Minibinder edits against a Legionella Knr4/Smi1-like protein

The target is a Knr4/Smi1-like domain-containing protein from Legionella.

Target sequence: MPVLAKTPENISKVLGHYANLLDNWNGEHALSPDRSAIRNANYFWDLIQESDVDLPSVHLTEDGEINFLWEFDDNPIYLDIGFIGDGFSVYAVDIDEKEIIEEKEYFDKDVIECLLNILKLKVHLR

Starting binder: MLSKQQQRKIDVYEIYLKVKAFKKEMEENGGKGFNEKLFDLVEELSEKYNYNDVEFLVEIILFR

Modelled complex:
Amino acid sequence: MPVLAKTPENISKVLGHYANLLDNWNGEHALSPDRSAIRNANYFWDLIQESDVDLPSVHLTEDGEINFLWEFDDNPIYLDIGFIGDGFSVYAVDIDEKEIIEEKEYFDKDVIECLLNILKLKVHLR
Amino acid sequence: MLSKQQQRKIDVYEIYLKVKAFKKEMEENGGKGFNEKLFDLVEELSEKYNYNDVEFLVEIILFR
């Protein structure tokens, strides 16, 4: 799958593309994303667009997980939020390489809002 | 105990670090040997990680 420039328009196109994929989308038996994962990722993407935060890199995994990826110069230096099934996972790394790993089996809006607030702080503190 | 999803995220971070180091090397040497070195990197990562999507991931990280 070709890589598109990181713009809001292209991220929306990529998410729309993922919503139309069938299983085996990479020719190596990769799974298509569940409808719930698409719905949750699009909701999160709407929040990102409303919030004037840095744009993520977006990718789909072989397991049908839709990932939103950020890198920063200051903590967290790396943030990965992936939507799969009804829920999501979070992986964050600090400059001292402390890791935060969290997983939710549902779309926990309180956690999503906390993550969005972290992203907003990265913009305000630059 | 890490789930499959959690282990994937750690592995993606490791891949990200390798690709970032590759980007820095290419910037410092003016892109000398880019295609050969990129192929070697993708081959190395594909051998280390048992994922069928490593090449796509490397491309995404490389051009972000």

Every structure and binding outcome here is computed, and nothing has been measured.

Summary for K9Q with R64T: a predicted setback. In the parent sequence, Lys9 on helix 1 forms salt bridges with the target's Glu65 and Asp80, hydrogen bonds to Ser89 and lies against Tyr91. The binder's C-terminal Arg64 hydrogen bonds to the target's Ser57, near the like-charged Lys6. The mutant cannot be placed reliably on the target. Losing a positive charge beside acidic residues is a plausible cause, but the two edits cannot be separated.

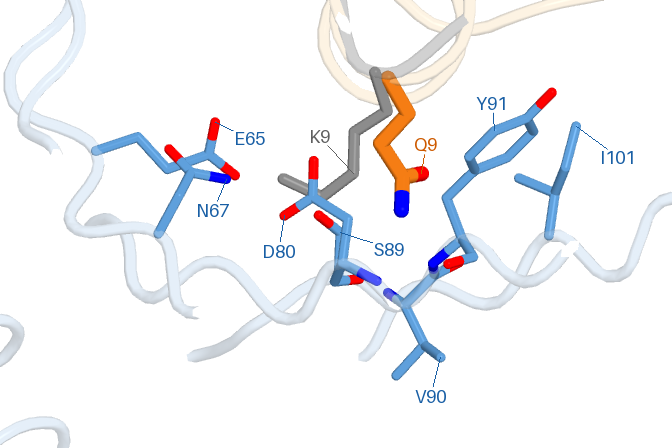
K9Q overlaid on the parent's pose near Glu65, Asp80, Ser89 and Tyr91, with the old side chain gray, the new one orange and target residues blue. In every panel, a dashed line is a polar contact in that particular model; a bond that most other predictions lack is treated as absent in the text.

Introduced into the binder, K9M gives a predicted affinity that is badly compromised. Methionine has much of lysine's length and flexibility, but no charge to pair with the target's Glu65 and Asp80 and no donor for Ser89. No dependable binding arrangement emerges. Since this edit comes alone, it suggests that the charged tip of Lys9 is what the site needs.

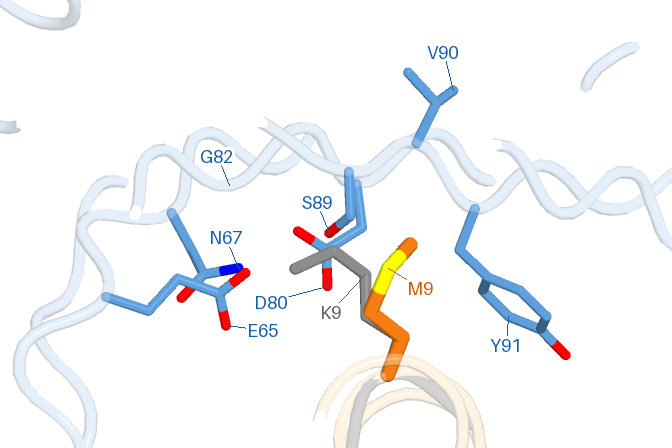
K9M overlaid on the parent's pose, with target residues Glu65, Asp80, Ser89 and Tyr91.

Per the model, Y16Q probably lowers affinity for the target by a wide margin. Tyr16, further along helix 1, hydrogen bonds to the target's Glu71 and rests against both that residue and Tyr78. With glutamine, the binder's placement becomes uncertain. Glutamine can still donate a hydrogen bond, so the missing ingredient may be the broad aromatic face.

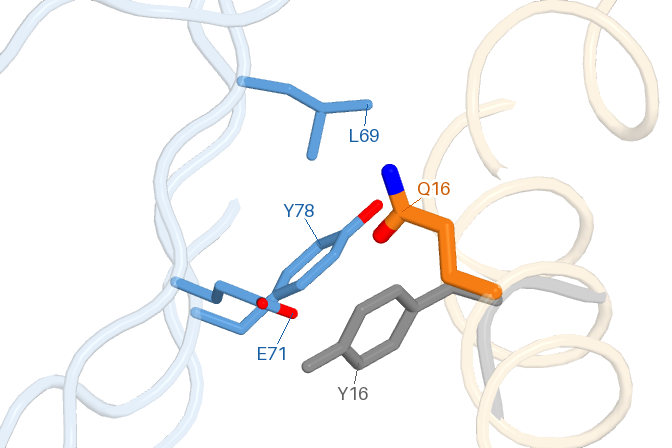
Y16Q overlaid on the parent's pose, with target residues Leu69, Glu71 and Tyr78.

Taken on its own, V12S appears to favor binding strongly in the prediction. Val12 on helix 1 only grazes the target's Tyr78 and Asp80, and serine just brushes Tyr78. The larger changes are elsewhere. The binder's Arg8 gains a salt bridge with Asp63, Asn50 a hydrogen bond to Glu62 and Asp53 one to His59, while Tyr51 leaves Glu62 and Asn52 stops bonding to Asn26. A smaller, polar side chain may let the binder settle differently against the target's strands. This mutant becomes the parent sequence.

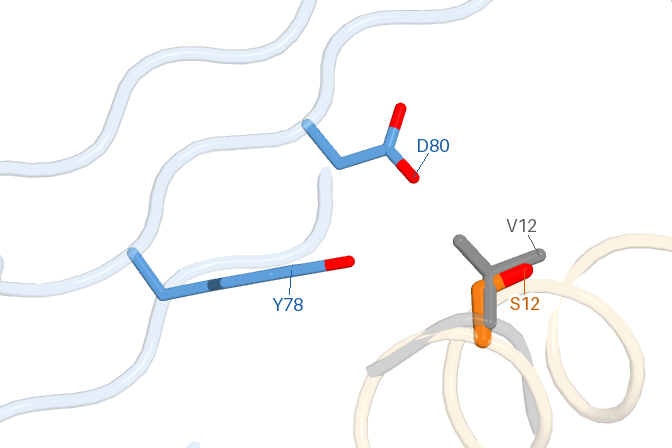
V12S with target residues Tyr78 and Asp80.

Summary for Q6M: a predicted improvement. Near the start of helix 1, Gln6 lies against the target's Ile101 and Glu103. Methionine keeps those contacts and also reaches Tyr91, and the binder's Gln5 now touches Glu65. A flexible, nonpolar side chain probably suits the surface formed by Tyr91 and Ile101 better than an amide does. Q6M is carried forward with V12S.

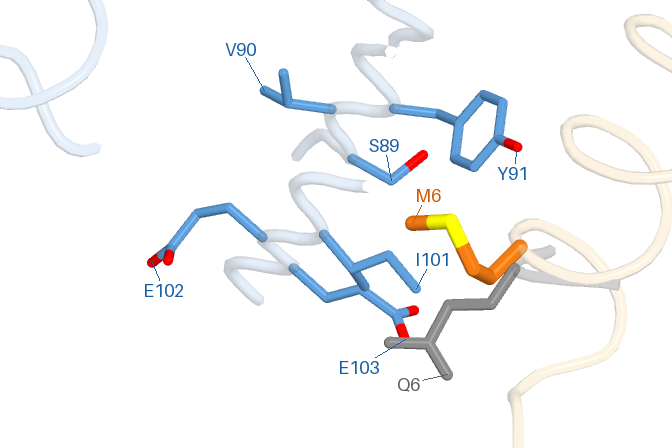
Q6M with target residues Tyr91, Ile101 and Glu103.

Introduced together, K9L and I10L give a computed affinity that is severely compromised. In the current parent, Lys9 pairs with the target's Glu65, bonds to Ser89 and lies along Asp80 and Tyr91, and the neighboring Ile10 also meets Tyr91. The mutant has no well-defined position on the target. This fits the earlier removals of the Lys9 charge, and leaves the effect of I10L alone unknown.

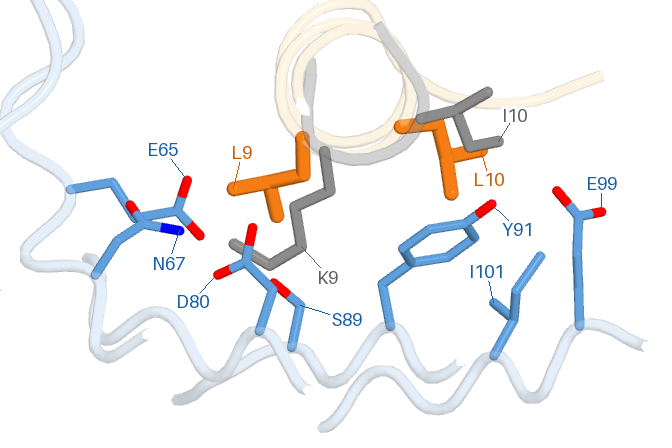
K9L and I10L overlaid on the parent's pose, with target residues Glu65, Asp80, Ser89 and Tyr91.

Per the model, Y16W probably does little to alter affinity for the target. Like tyrosine, tryptophan hydrogen bonds to the target's Glu71 and covers Tyr78. It extends to Ile77 as well, but the binder's Lys20 loses its salt bridge with Glu71, and these changes may cancel. Set beside Y16Q, this suggests that position 16 needs an aromatic ring, with either of these two serving. The parent keeps Tyr16.

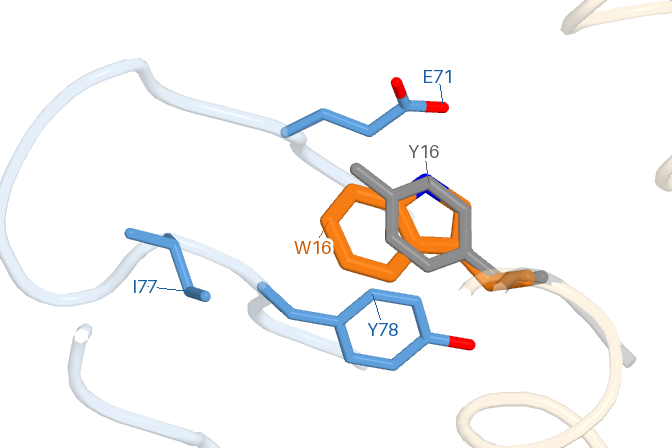
Y16W with target residues Glu71, Ile77 and Tyr78.

Taken as a pair, K9D and F63V appear to disfavor binding heavily in the model. Aspartate replaces the Lys9 salt bridge with a negative charge facing the target's Glu65 and Asp80, while the binder's Phe63, in the C-terminal tail, had only a glancing contact with Val3. The mutant finds no convincing fit. Charge repulsion is the likelier explanation, though a contribution from F63V cannot be excluded.

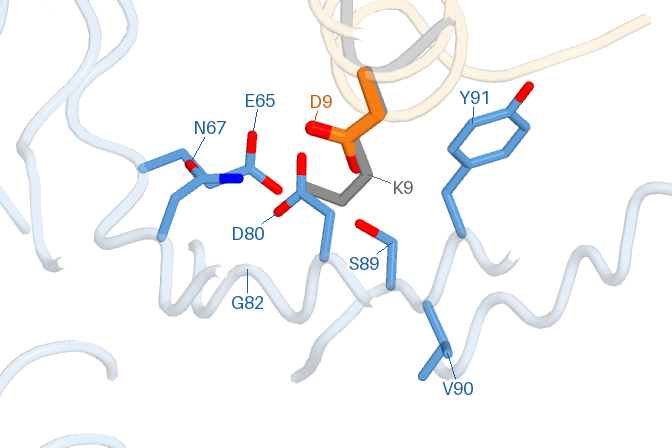
K9D overlaid on the parent's pose, with target residues Glu65, Asp80, Ser89 and Tyr91.

Summary for K4Y with R64Y: a large predicted setback. On helix 1, Tyr4 still touches the target's Asp63 and hydrogen bonds to Glu62, but the salt bridge from Lys4 to Asp63 is gone. At the other end, Tyr64 meets the target's Leu4, giving up arginine's contact with Val3 and hydrogen bond to Ser57. The binder's Arg8 and Asn50 lose their bonds to Asp63 and Glu62, and the Tyr51 and Asn52 contacts that vanished with V12S return. Weaker charge pairing at Asp63 may matter, but neither edit is tested alone.

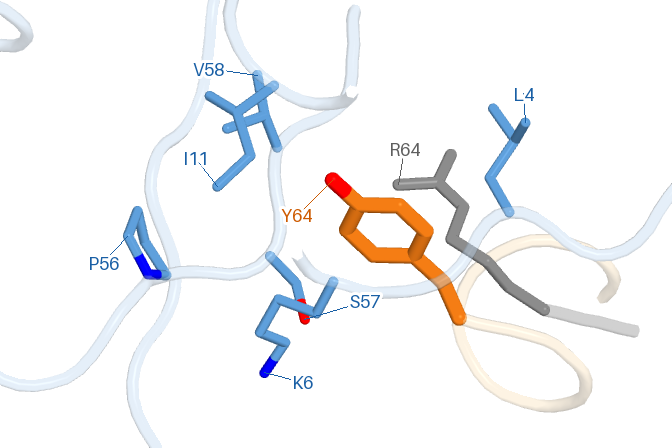
R64Y with the old binder overlaid on the new pose, alongside target residues Leu4, Lys6 and Ser57.

Introduced into the binder, Y13M gives a modelled affinity that is greatly reduced. Tyr13 on helix 1 sits among the target's Tyr78, Tyr91 and Val93 and hydrogen bonds to Glu97. Methionine reaches the same nonpolar neighbors but cannot make that bond. Elsewhere, the binder's Lys20 parts from Glu71, Asn52 from the Leu60 backbone and Phe56 from Ser57. The rigid ring and its hydroxyl may therefore help seat the whole binder.

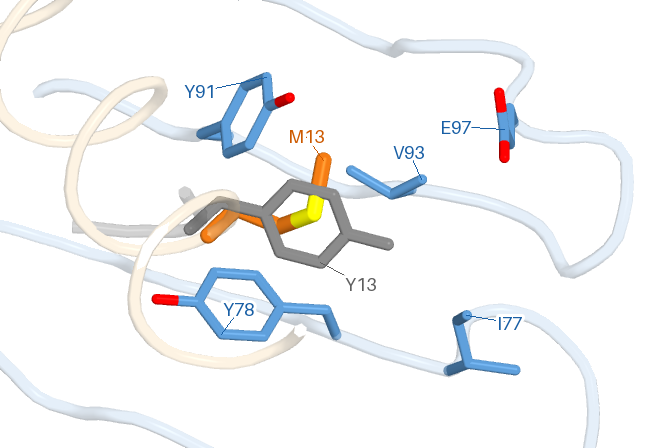
Y13M with target residues Tyr78, Tyr91, Val93 and Glu97.

Per the model, K4R with N52Y probably lowers affinity for the target sharply. Arg4 preserves the salt bridge to the target's Asp63. On helix 3, Asn52 had hydrogen bonded to the backbone of Leu60, whereas Tyr52 lies against Asn26 and bonds to Glu62 through its own backbone. The binder's Ile60 gains contact with His59, but Lys20 loses Glu71, Asn50 its bond to Glu62 and Phe56 its contact with Ser57. The bulky tyrosine is the more likely cause, although the pairing leaves that unproven.

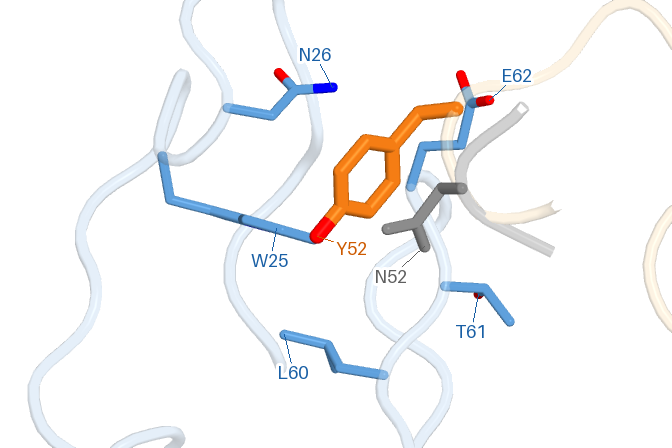
N52Y with target residues Asn26, Leu60 and Glu62.

Taken on its own, Y13E appears to disfavor binding strongly in the prediction. Glutamate removes the ring that fits among the target's Tyr78, Tyr91 and Val93, and puts a negative charge near Glu97, the former hydrogen bond partner. Unlike Y13M, this mutant cannot even be positioned with confidence. Both results point to a need for tyrosine's combination of aromatic surface and donor group.

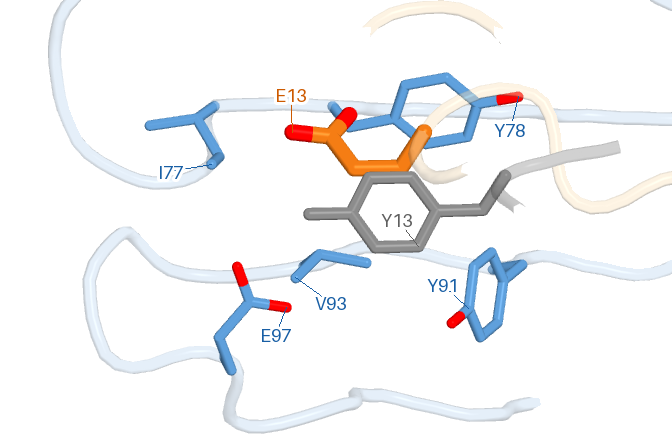
Y13E overlaid on the parent's pose, with target residues Tyr78, Tyr91, Val93 and Glu97.

Summary for S12Y: a major predicted setback. Where Ser12 only skims the target's Tyr78, tyrosine reaches across to His59. The binder's Arg8 gains a salt bridge with Glu62, but Gln5 leaves Glu65, and the hydrogen bonds from Tyr13 to Glu97 and from Asn52 to the Leu60 backbone are lost. With serine faring better than both valine and tyrosine, bulk here seems to disturb the surrounding fit.

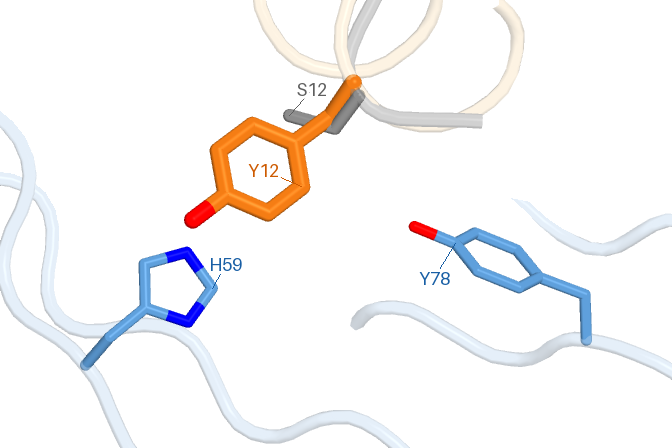
S12Y with target residues His59 and Tyr78.

Introduced together, K9E and F56S give an expected affinity that is far weaker. Glutamate reverses the charge facing the target's Glu65 and Asp80. Serine removes the helix 3 ring that spans the target's Ser57, Val58 and His59. The model offers no trustworthy complex. The result matches the other Lys9 replacements, so it cannot show how much Phe56 matters.

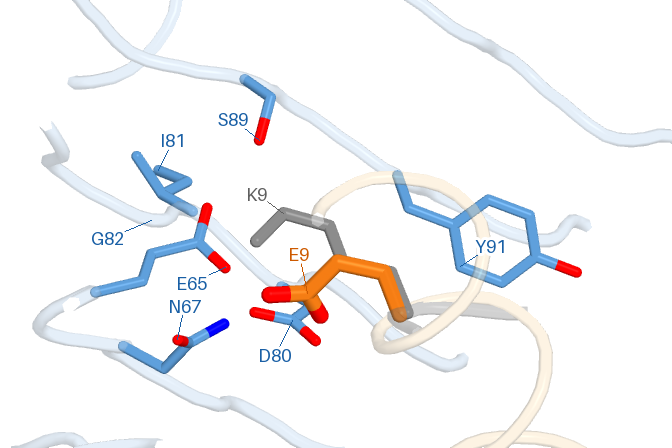
K9E overlaid on the parent's pose, with target residues Glu65, Asp80, Ser89 and Tyr91.

Per the model, Q5I probably leaves affinity for the target about unchanged. Gln5 on helix 1 rests against the target's Glu65 and Ile84. Isoleucine keeps Ile84 and trades Glu65 for Asp63. This mixed acidic and nonpolar spot seems to accept either kind of side chain, and the parent keeps Gln5.

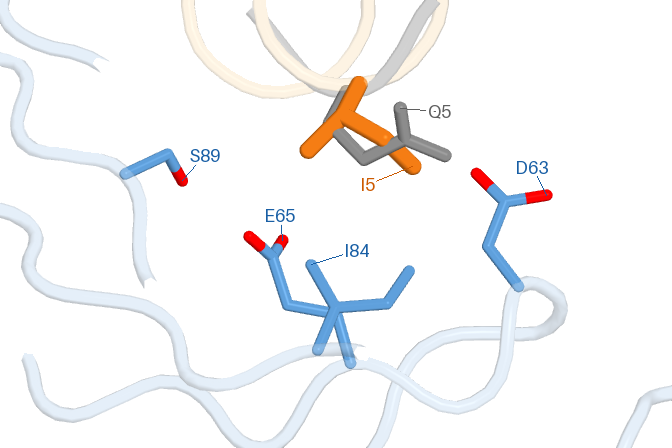
Q5I with target residues Asp63, Glu65 and Ile84.

Taken as a pair, E28A and N50P appear to favor binding in the model. The binder's position 28, on helix 1, has no lasting target contact before or after. In the loop before helix 3, proline gives up the Asn50 hydrogen bond to the target's Glu62 and only brushes that residue, while the binder's Asn52 gains contact with Trp25. These contacts do not readily explain the gain. Proline may stiffen the loop, or losing a negative charge may help near an acidic target, but neither edit is isolated. Both are kept.

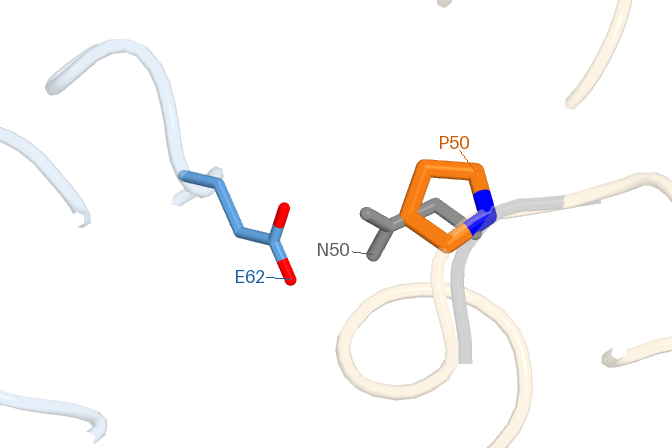
N50P with target residue Glu62.

The best design carries Q6M, V12S, E28A and N50P. It has a confidently modelled interface and is predicted to bind far better than the starting binder.

Final binder: MLSKQMQRKIDSYEIYLKVKAFKKEMEANGGKGFNEKLFDLVEELSEKYPYNDVEFLVEIILFR

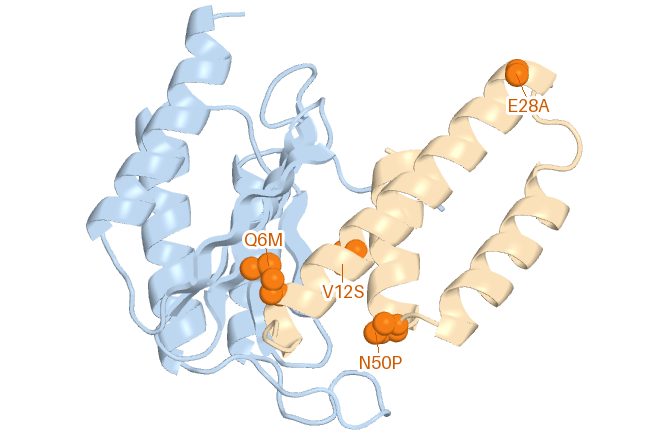
The final complex, with the target pale blue, the binder pale orange and side chains that differ from the start shown as orange spheres.

The predictions favor a binder that lays helix 1 across the target's strands, matching acidic residues with positive charges and exposed tyrosines with aromatic rings. The best-supported needs are lysine at position 9, facing Glu65, Asp80 and Ser89, tyrosine at 13, among Tyr78, Tyr91 and Val93, and tyrosine or tryptophan at 16, beside Glu71 and Tyr78. Position 12 does best with a small serine, position 6 gains from methionine against Tyr91 and Ile101, and position 5 accepts glutamine or isoleucine.

Support is less direct for the binder's Lys4 and Arg8 at Asp63, Lys20 at Glu71, Asn52 at the Leu60 backbone and Phe56 along Ser57 to His59, since none is changed alone. Ala28 and Pro50 are favored as a pair. The predictions argue against neutral or acidic residues at 9, bulk at 12, and losing the ring at 13 or 16, even where a replacement keeps nearby contacts or adds new ones.